Substitutions in a nanobody designed against a streptococcal DUF6881 domain-containing protein

The target was a DUF6881 domain-containing protein from Streptococcus.

Target sequence: MKYYRTYWLQDKPDFPTWIFSEVGIDRLDTRRLEIFNNGSAKYFDSRTPFEIGVSQYPENLDELNDGGELFIKEITLEEFEEALSHYDLNSILS

Starting nanobody, numbered sequentially along the chain: QWQLVESGGGLVQAGGSLRLSCTASGFTVSKHNNAWYRQTAGNEREWVAFIDEFGGPEYAKSVKGRFTISRDNAKNTVYLQMNSLKPEDTAVYYCATMVNFTASNIVETYWGQGTPVTVSS

Here is the predicted structure of the unmutated complex.
């Protein structure tokens, strides 16, 4: 498993500004936390009726980061779990 | 007034080093995401480096391994250490702070005035 945090520089309120991702060996996410600029959040895992992991993460993040609007950094499991720990995940499950 | 002021630019020979500084007033840099951009005449600003509010840095492919972004919270300052400089690094360098205003649900980017860097061959 690999873990990422992404800052998305954009001003659209119905899109997240932070995304924390757990990504499988197939480079598709298996758990995702989306944080919106107003402080609300959405959580996605295997219970989510909406399909997650519809786009593969590239093997090299430079292509995404060089656009200067998505800033993706690989993080540890501990950093990923810390982000989730601030939320009641069942109450924000999408 | 929220301000960012860059300094440390100048003329340097290829292979040399410079350290750029970006000092903020009116807000605390470590509470936000910070970045460096650069711009040459007639072109759009190009992202160079990013440091998130958690302290995690990321770099554009063209500068990875040569440039380092950091910050000194006591001085409320963001740095760009530029090593192994090349003539293609010649540009005006801008610092930026991305501020998420949660209560009003807006994102604003604050820019410094820019500091010119010239790398001669």
């Amino acid at each position: 498993m690999k873990y990422y945090r992404t800052y998305w520089l954009q001003d659209k309120p119905d899109f997240p500004t932070w995304i924390f991702s757990e990504v499988g060996i197939d480079r598709l996410d298996t758990r995702r936390l989306e944080i919106f600029n107003n402080g609300s959040a959405k959580y996605f895992d295997s219970r989510t009726p909406f399909e997650i992991g519809v786009s593969q993460y590239p093997e090299n993040l430079d292509e995404l980061n060089d656009g200067g609007e998505l800033f993706i950094k690989e993080i540890t499991l501990e950093e990923f779990e810390e982000a989730l720990s601030h939320y009641d995940l069942n109450s924000i499950l999408s | 007034q929220w301000q960012l002021v860059e300094s440390g630019g100048g003329l340097v020979q290829a292979g040399g080093s410079l350290r750029l500084s970006c000092t903020a007033s009116g807000f605390t840099v470590s509470k936000h995401n910070n970045a460096w951009y650069r711009q040459t005449a007639g072109n759009e600003r190009e992202w160079v480096a990013f440091i998130d509010e958690f302290g995690g840095p990321e770099y554009a492919k063209s500068v990875k391994g040569r440039f380092t972004i950091s910050r000194d919270n006591a001085k409320n300052t963001v740095y760009l250490q530029m090593n192994s400089l090349k003539p293609e690094d010649t540009a005006v360098y801008y610092c930026a702070t991305m501020v998420n205003f949660t209560a009003s649900n807006i994102v604003e980017t604050y820019w410094g005035q820019g500091t010119p860097v010239t790398v001669s061959s």

All structures were predicted, and every binding outcome was computed from their interfaces rather than measured.

The first design, M98->F + V107->L in CDR3, gave a predicted gain over the starting nanobody. F98 packed against target Y7 and L9, as methionine had, while L107 settled against target L9 and Q10, which valine had only grazed. Larger hydrophobic side chains may have filled this patch better, although neither substitution was tested alone. This design became the template, the best design so far and the basis for further substitutions.

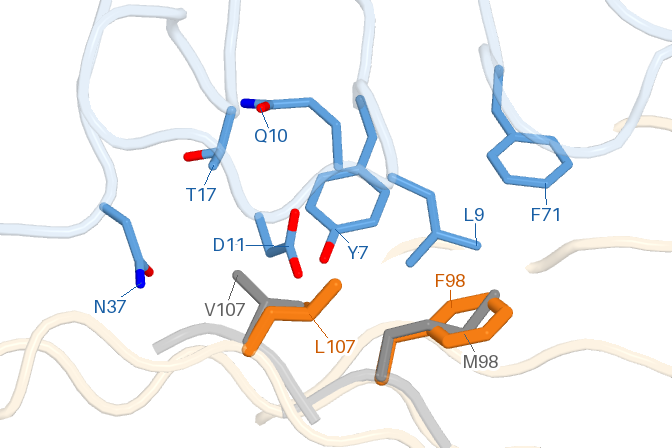
M98->F + V107->L near target Y7, L9 and Q10, with old side chains in gray, new ones in orange and target residues in blue. Dashes in these pictures mark polar contacts in a single prediction; only those that persist from model to model count as bonds in the text.

G56->S in CDR2 underperformed the template in silico. Glycine had made little contact with target R5 and K73, whereas serine hydrogen-bonded to R5 and rested against K73. However, binder D52 lost its packing with target W18, and binder E58 with target K73. A side chain here may have displaced its neighbors, and glycine was kept.

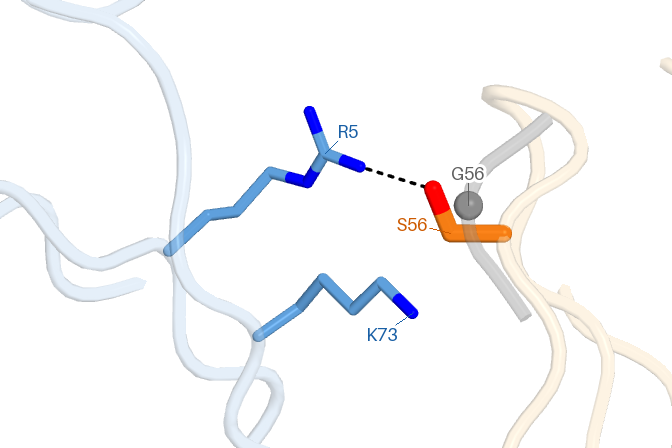
G56->S beside target R5 and K73.

D52->T + E58->Q, both in CDR2, was predicted to diminish binding. T52 still lay against target W18 but lacked the aspartate's salt bridge to target R5. Q58 gave up a hydrogen bond to target N65 and bonded instead to R5 and the backbone of target I72. A neutral hydrogen bond may have been a poor replacement for a charged partner to R5, but the two effects could not be separated. The template was unchanged.

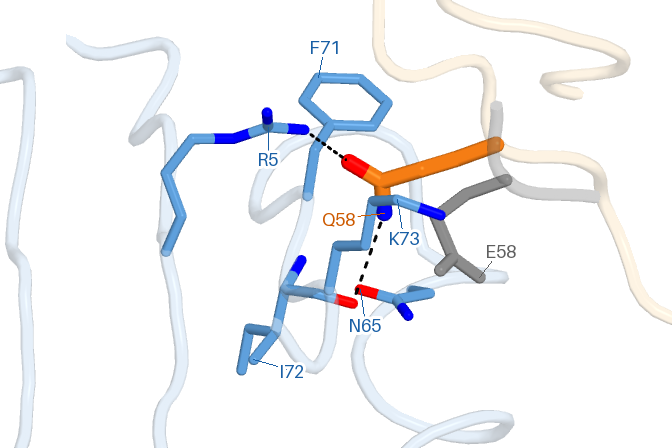
E58->Q among target R5, N65, F71, I72 and K73.

F98->M + N105->I in CDR3 produced a large predicted loss and was dropped. In the template, F98 contacted target Y7 and L9, and N105 hydrogen-bonded to target N37 while leaning on target N38. The variant could not be placed reliably on the target, so no new contacts were available to explain the result.

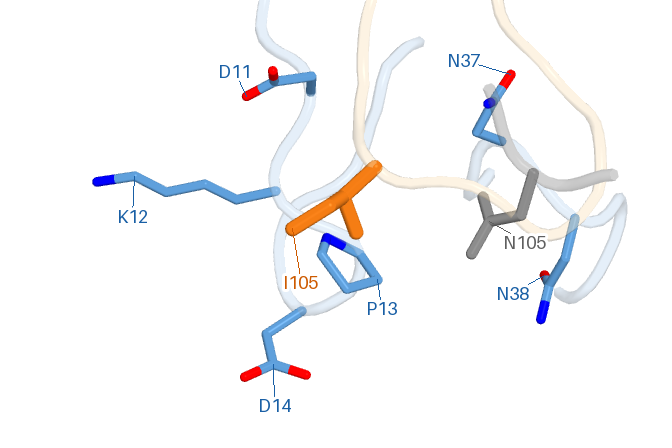
N105->I laid onto the template's pose, near target D11, P13, N37 and N38.

F101->Y in CDR3 left predicted binding essentially unchanged. Both rings only brushed target N37, so the added hydroxyl apparently had little to engage in this arrangement of the loop. The template retained phenylalanine.

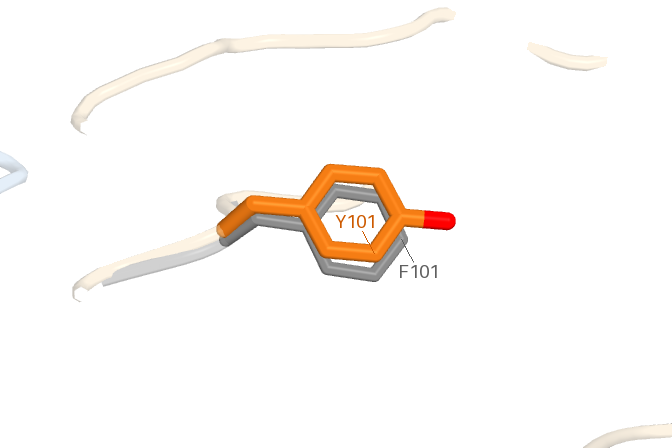
F101->Y, with no target residue close enough to be drawn.

G56->D + F98->P was expected to hurt binding severely. It put a charge near target R5 and K73 and removed the ring that had met target Y7 and L9. Proline restricts the backbone and lacks an amide hydrogen, so it might have distorted the base of CDR3. No dependable model of the complex emerged to support that idea, and neither substitution was kept.

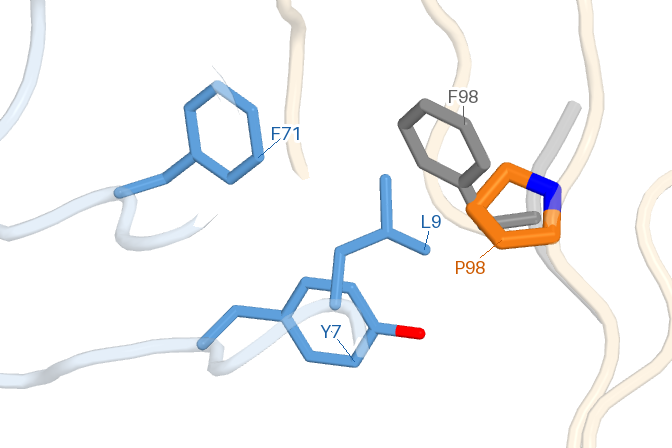
F98->P near target Y7, L9 and F71.

N105->Y + I106->R in CDR3 outperformed the template in silico. Y105 stayed against target N38 but lost the asparagine's hydrogen bond to target N37. Position 106 exchanged a backbone hydrogen bond with N37 for packing and a salt bridge with target D11. Elsewhere, binder N100 gained a hydrogen bond to target T17, while binder T102 loosened from N37 and N38. Pairing arginine with an acidic loop residue plausibly contributed, though the tyrosine may have too. Both entered the template.

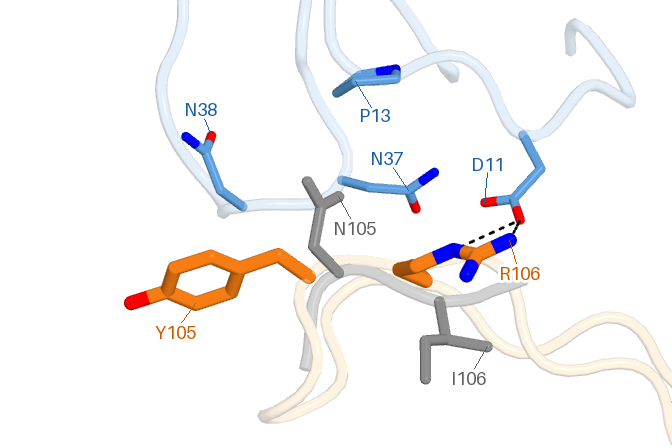
N105->Y + I106->R with target D11, P13, N37 and N38.

A large predicted loss followed E53->I + F101->D. Position 53 in CDR2 packed against target W18 with either side chain. In the updated template, F101 lay across target T17, W18, I35, F36 and N37, whereas aspartate scarcely reached N37. Removing an aromatic ring from this partly hydrophobic surface was a likely cause, although a cost from I53 could not be excluded. The pair was discarded.

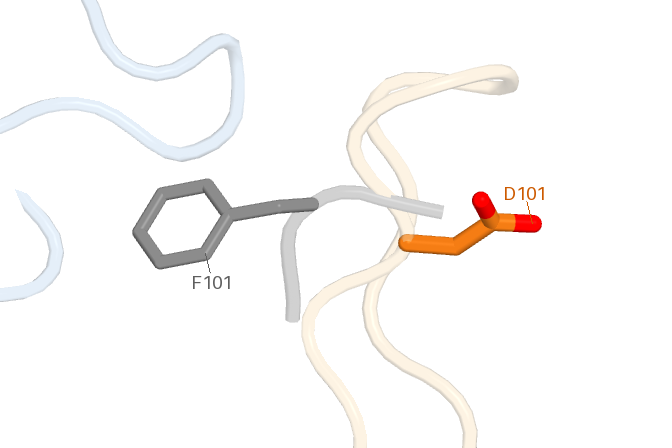
F101->D, with the old binder laid onto the new pose and no target residue close enough to be drawn.

Y105->G was predicted to diminish binding sharply. Glycine made a backbone hydrogen bond to target N37 but had no side chain to replace the tyrosine's packing against target N38. Farther away, binder E58 lost a salt bridge with target K73. Tyrosine, which was retained, may have both covered N38 and steadied a loop that glycine left too flexible.

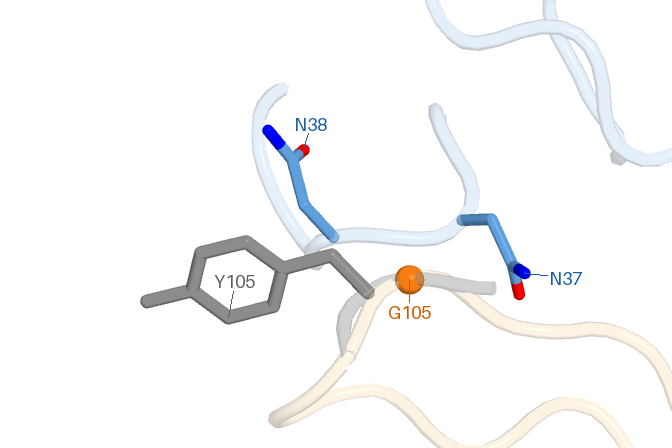
Y105->G beside target N37 and N38.

E58->S + F98->N underperformed by a wide margin in silico and was set aside. The template's E58 had a hydrogen bond to target N65 and a salt bridge to target K73, while F98 rested on target Y7 and L9. Short polar side chains would probably sustain these contacts poorly, but the variant's position on the target was too uncertain to show this.

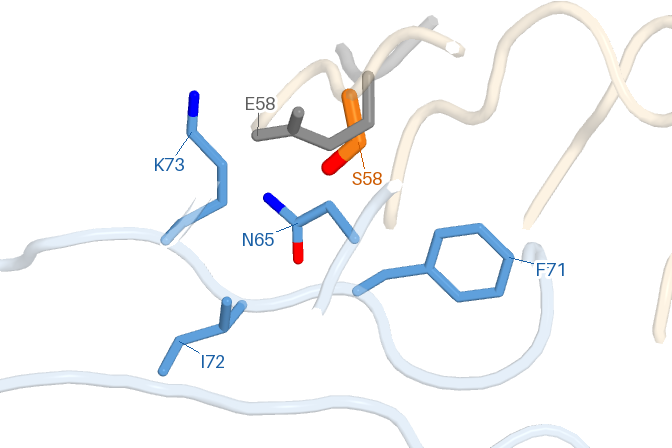
E58->S near target N65, F71, I72 and K73.

E58->R gave a large predicted loss. It reversed the charge of a residue paired with target K73, and no credible binding arrangement was obtained. Repulsion from K73, and possibly from nearby target R5, was a reasonable inference. The template stayed as it was.

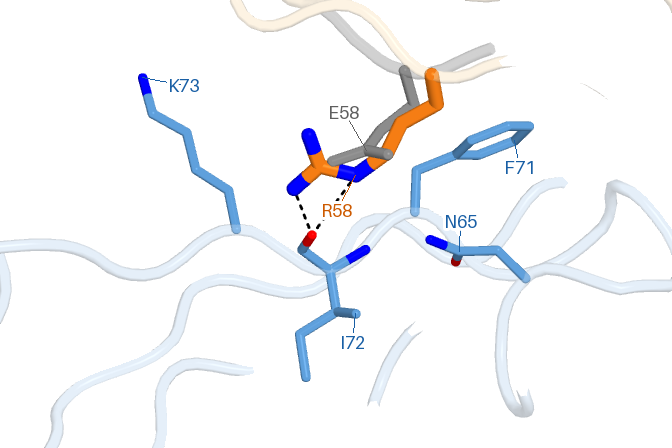
E58->R near target N65, F71, I72 and K73.

E58->F was predicted to boost binding. The glutamate's hydrogen bond and salt bridge gave way to packing across target N65, F71, I72 and K73. The gain came despite other lost contacts, including those of binder W47 with target N65 and binder F98 with target Y7. This site appeared to reward broad nonpolar contact, which even a lysine can offer through its hydrocarbon stem, more than charge pairing. F58 was carried into the template.

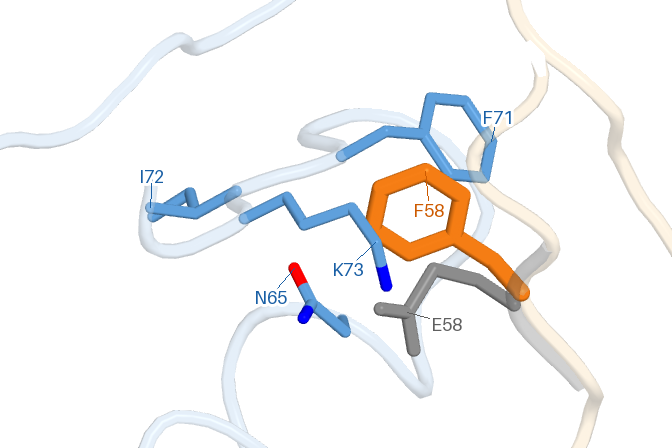
E58->F near target N65, F71, I72 and K73.

With F98->Q + T102->S in CDR3, predicted binding fell steeply. Local contacts changed little, as Q98 still met target L9 and S102, like threonine, only skimmed target N37. Binder N100, however, lost both its hydrogen bond and its packing with target Y7. The ring at 98 may have helped to position the loop, although the paired substitution left this uncertain. Neither was adopted.

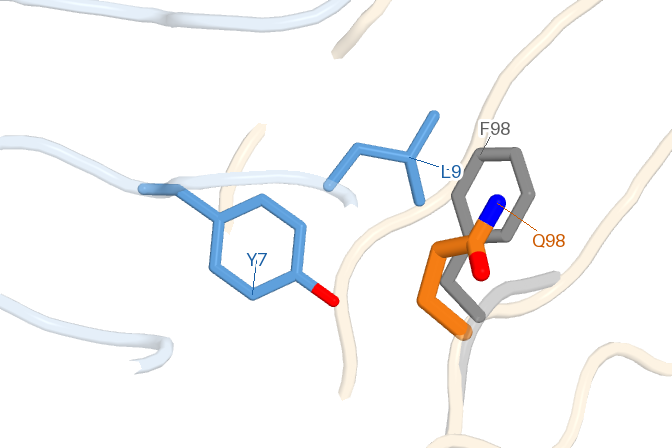
F98->Q beside target Y7 and L9.

F58->Y + N100->H, in CDR2 and CDR3, was expected to hurt binding greatly. Y58 kept contact with target F71, I72 and K73 but not N65. N100 had both hydrogen-bonded to and packed against target Y7, T17 and N37, and histidine lost the bond to T17 and the packing with N37. Neighboring binder F101 also came away from target T17 and W18. The bulkier histidine may have shifted the loop, though Y58 could have shared the cost, and the template was retained.

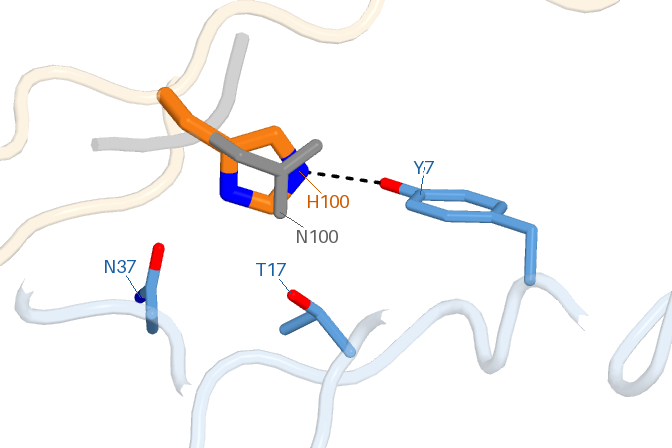
N100->H among target Y7, T17 and N37.

N100->Q resulted in a predicted loss. Glutamine preserved the hydrogen bonds to target Y7, T17 and N37 but packed only against Y7, and binder F101 lost contact with target T17, W18 and F36. Since the amide group was the same, the extra methylene probably held this part of the loop farther from the surface. Asparagine was kept.

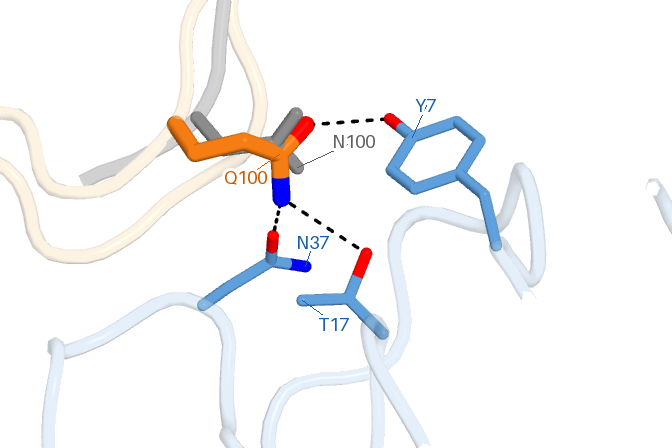
N100->Q among target Y7, T17 and N37.

G56->D + F98->M strongly underperformed the template in silico. D56 formed salt bridges with target R5 and K73, which glycine had hardly touched, and M98 maintained the packing with target L9. Meanwhile binder N100 lost its hydrogen bonds to target Y7 and T17 and its packing with Y7. That disruption may have outweighed the new charge pairs, but it could not be assigned to either substitution, and both were dropped.

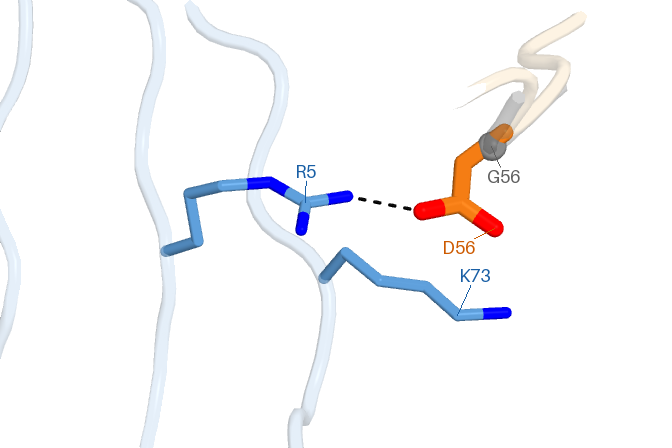
G56->D beside target R5 and K73.

L107->H in CDR3 led to a large predicted loss. Histidine kept the leucine's packing and backbone hydrogen bond with target D11, and added packing with target L9 and Q10 and a hydrogen bond to the Q10 backbone. Yet binder F101 lost contact with target T17 and W18, and binder K61 lost its backbone hydrogen bond to target D66. Accommodating the polar ring may have compromised the fit elsewhere, and leucine remained.

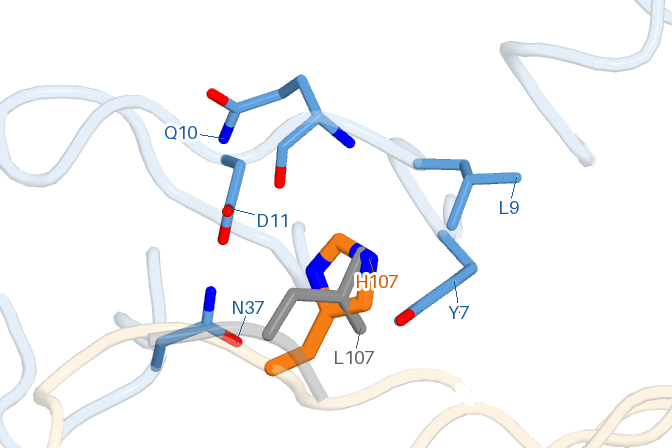
L107->H with target Y7, L9, Q10, D11 and N37.

The best design overall carried E58->F + M98->F + N105->Y + I106->R + V107->L. It far outperformed the starting nanobody in silico, and its interface was predicted with confidence.

Final sequence: QWQLVESGGGLVQAGGSLRLSCTASGFTVSKHNNAWYRQTAGNEREWVAFIDEFGGPFYAKSVKGRFTISRDNAKNTVYLQMNSLKPEDTAVYYCATFVNFTASYRLETYWGQGTPVTVSS

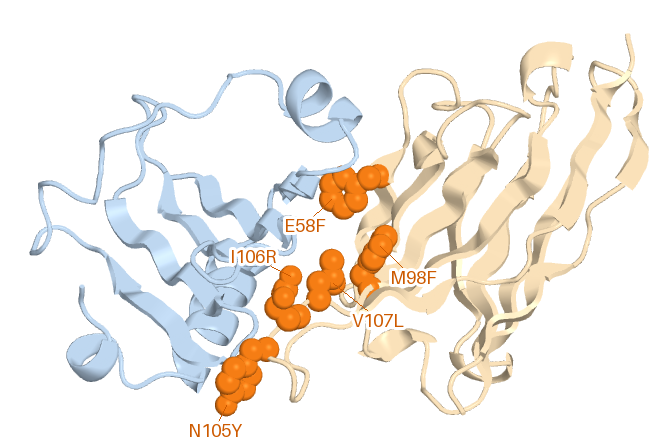
The whole final complex, with the target in pale blue, the binder in pale orange and side chains that differ from the start as orange spheres.

Taken together, the predictions favored a binder that covered the target's strands with aromatic side chains. Binder F58 spanned target N65 and F71 to K73, with binder W47 and F50 also meeting F71. Binder F54 lay on target R5, W18 and F20, and binder F101 on target T17, W18 and I35 to N37. Charge pairs joined binder D52 to target R5, binder K64 to target D62, and binder R106 to target D11. Of these binder residues, W47, F50, F54 and K64 were never varied, so their roles rested on modelled contacts alone.

In CDR3, the predictions favored a short amide at 100 to bond with target Y7, T17 and N37, tyrosine at 105 against target N38, and leucine at 107 beside target D11. Phenylalanine at 98, against target L9, also appeared preferred, since every design that replaced it suffered a large predicted loss, although each carried a second substitution.

The predictions argued against a positive charge at binder position 58, serine or aspartate in place of G56, larger residues at 100, glycine at 105 and histidine at 107. Paired substitutions also cautioned against removing the acid at 52 or the ring at 101. New hydrogen bonds and salt bridges tended not to improve predicted binding when they came with a looser fit of binder N100 or F101 against the target.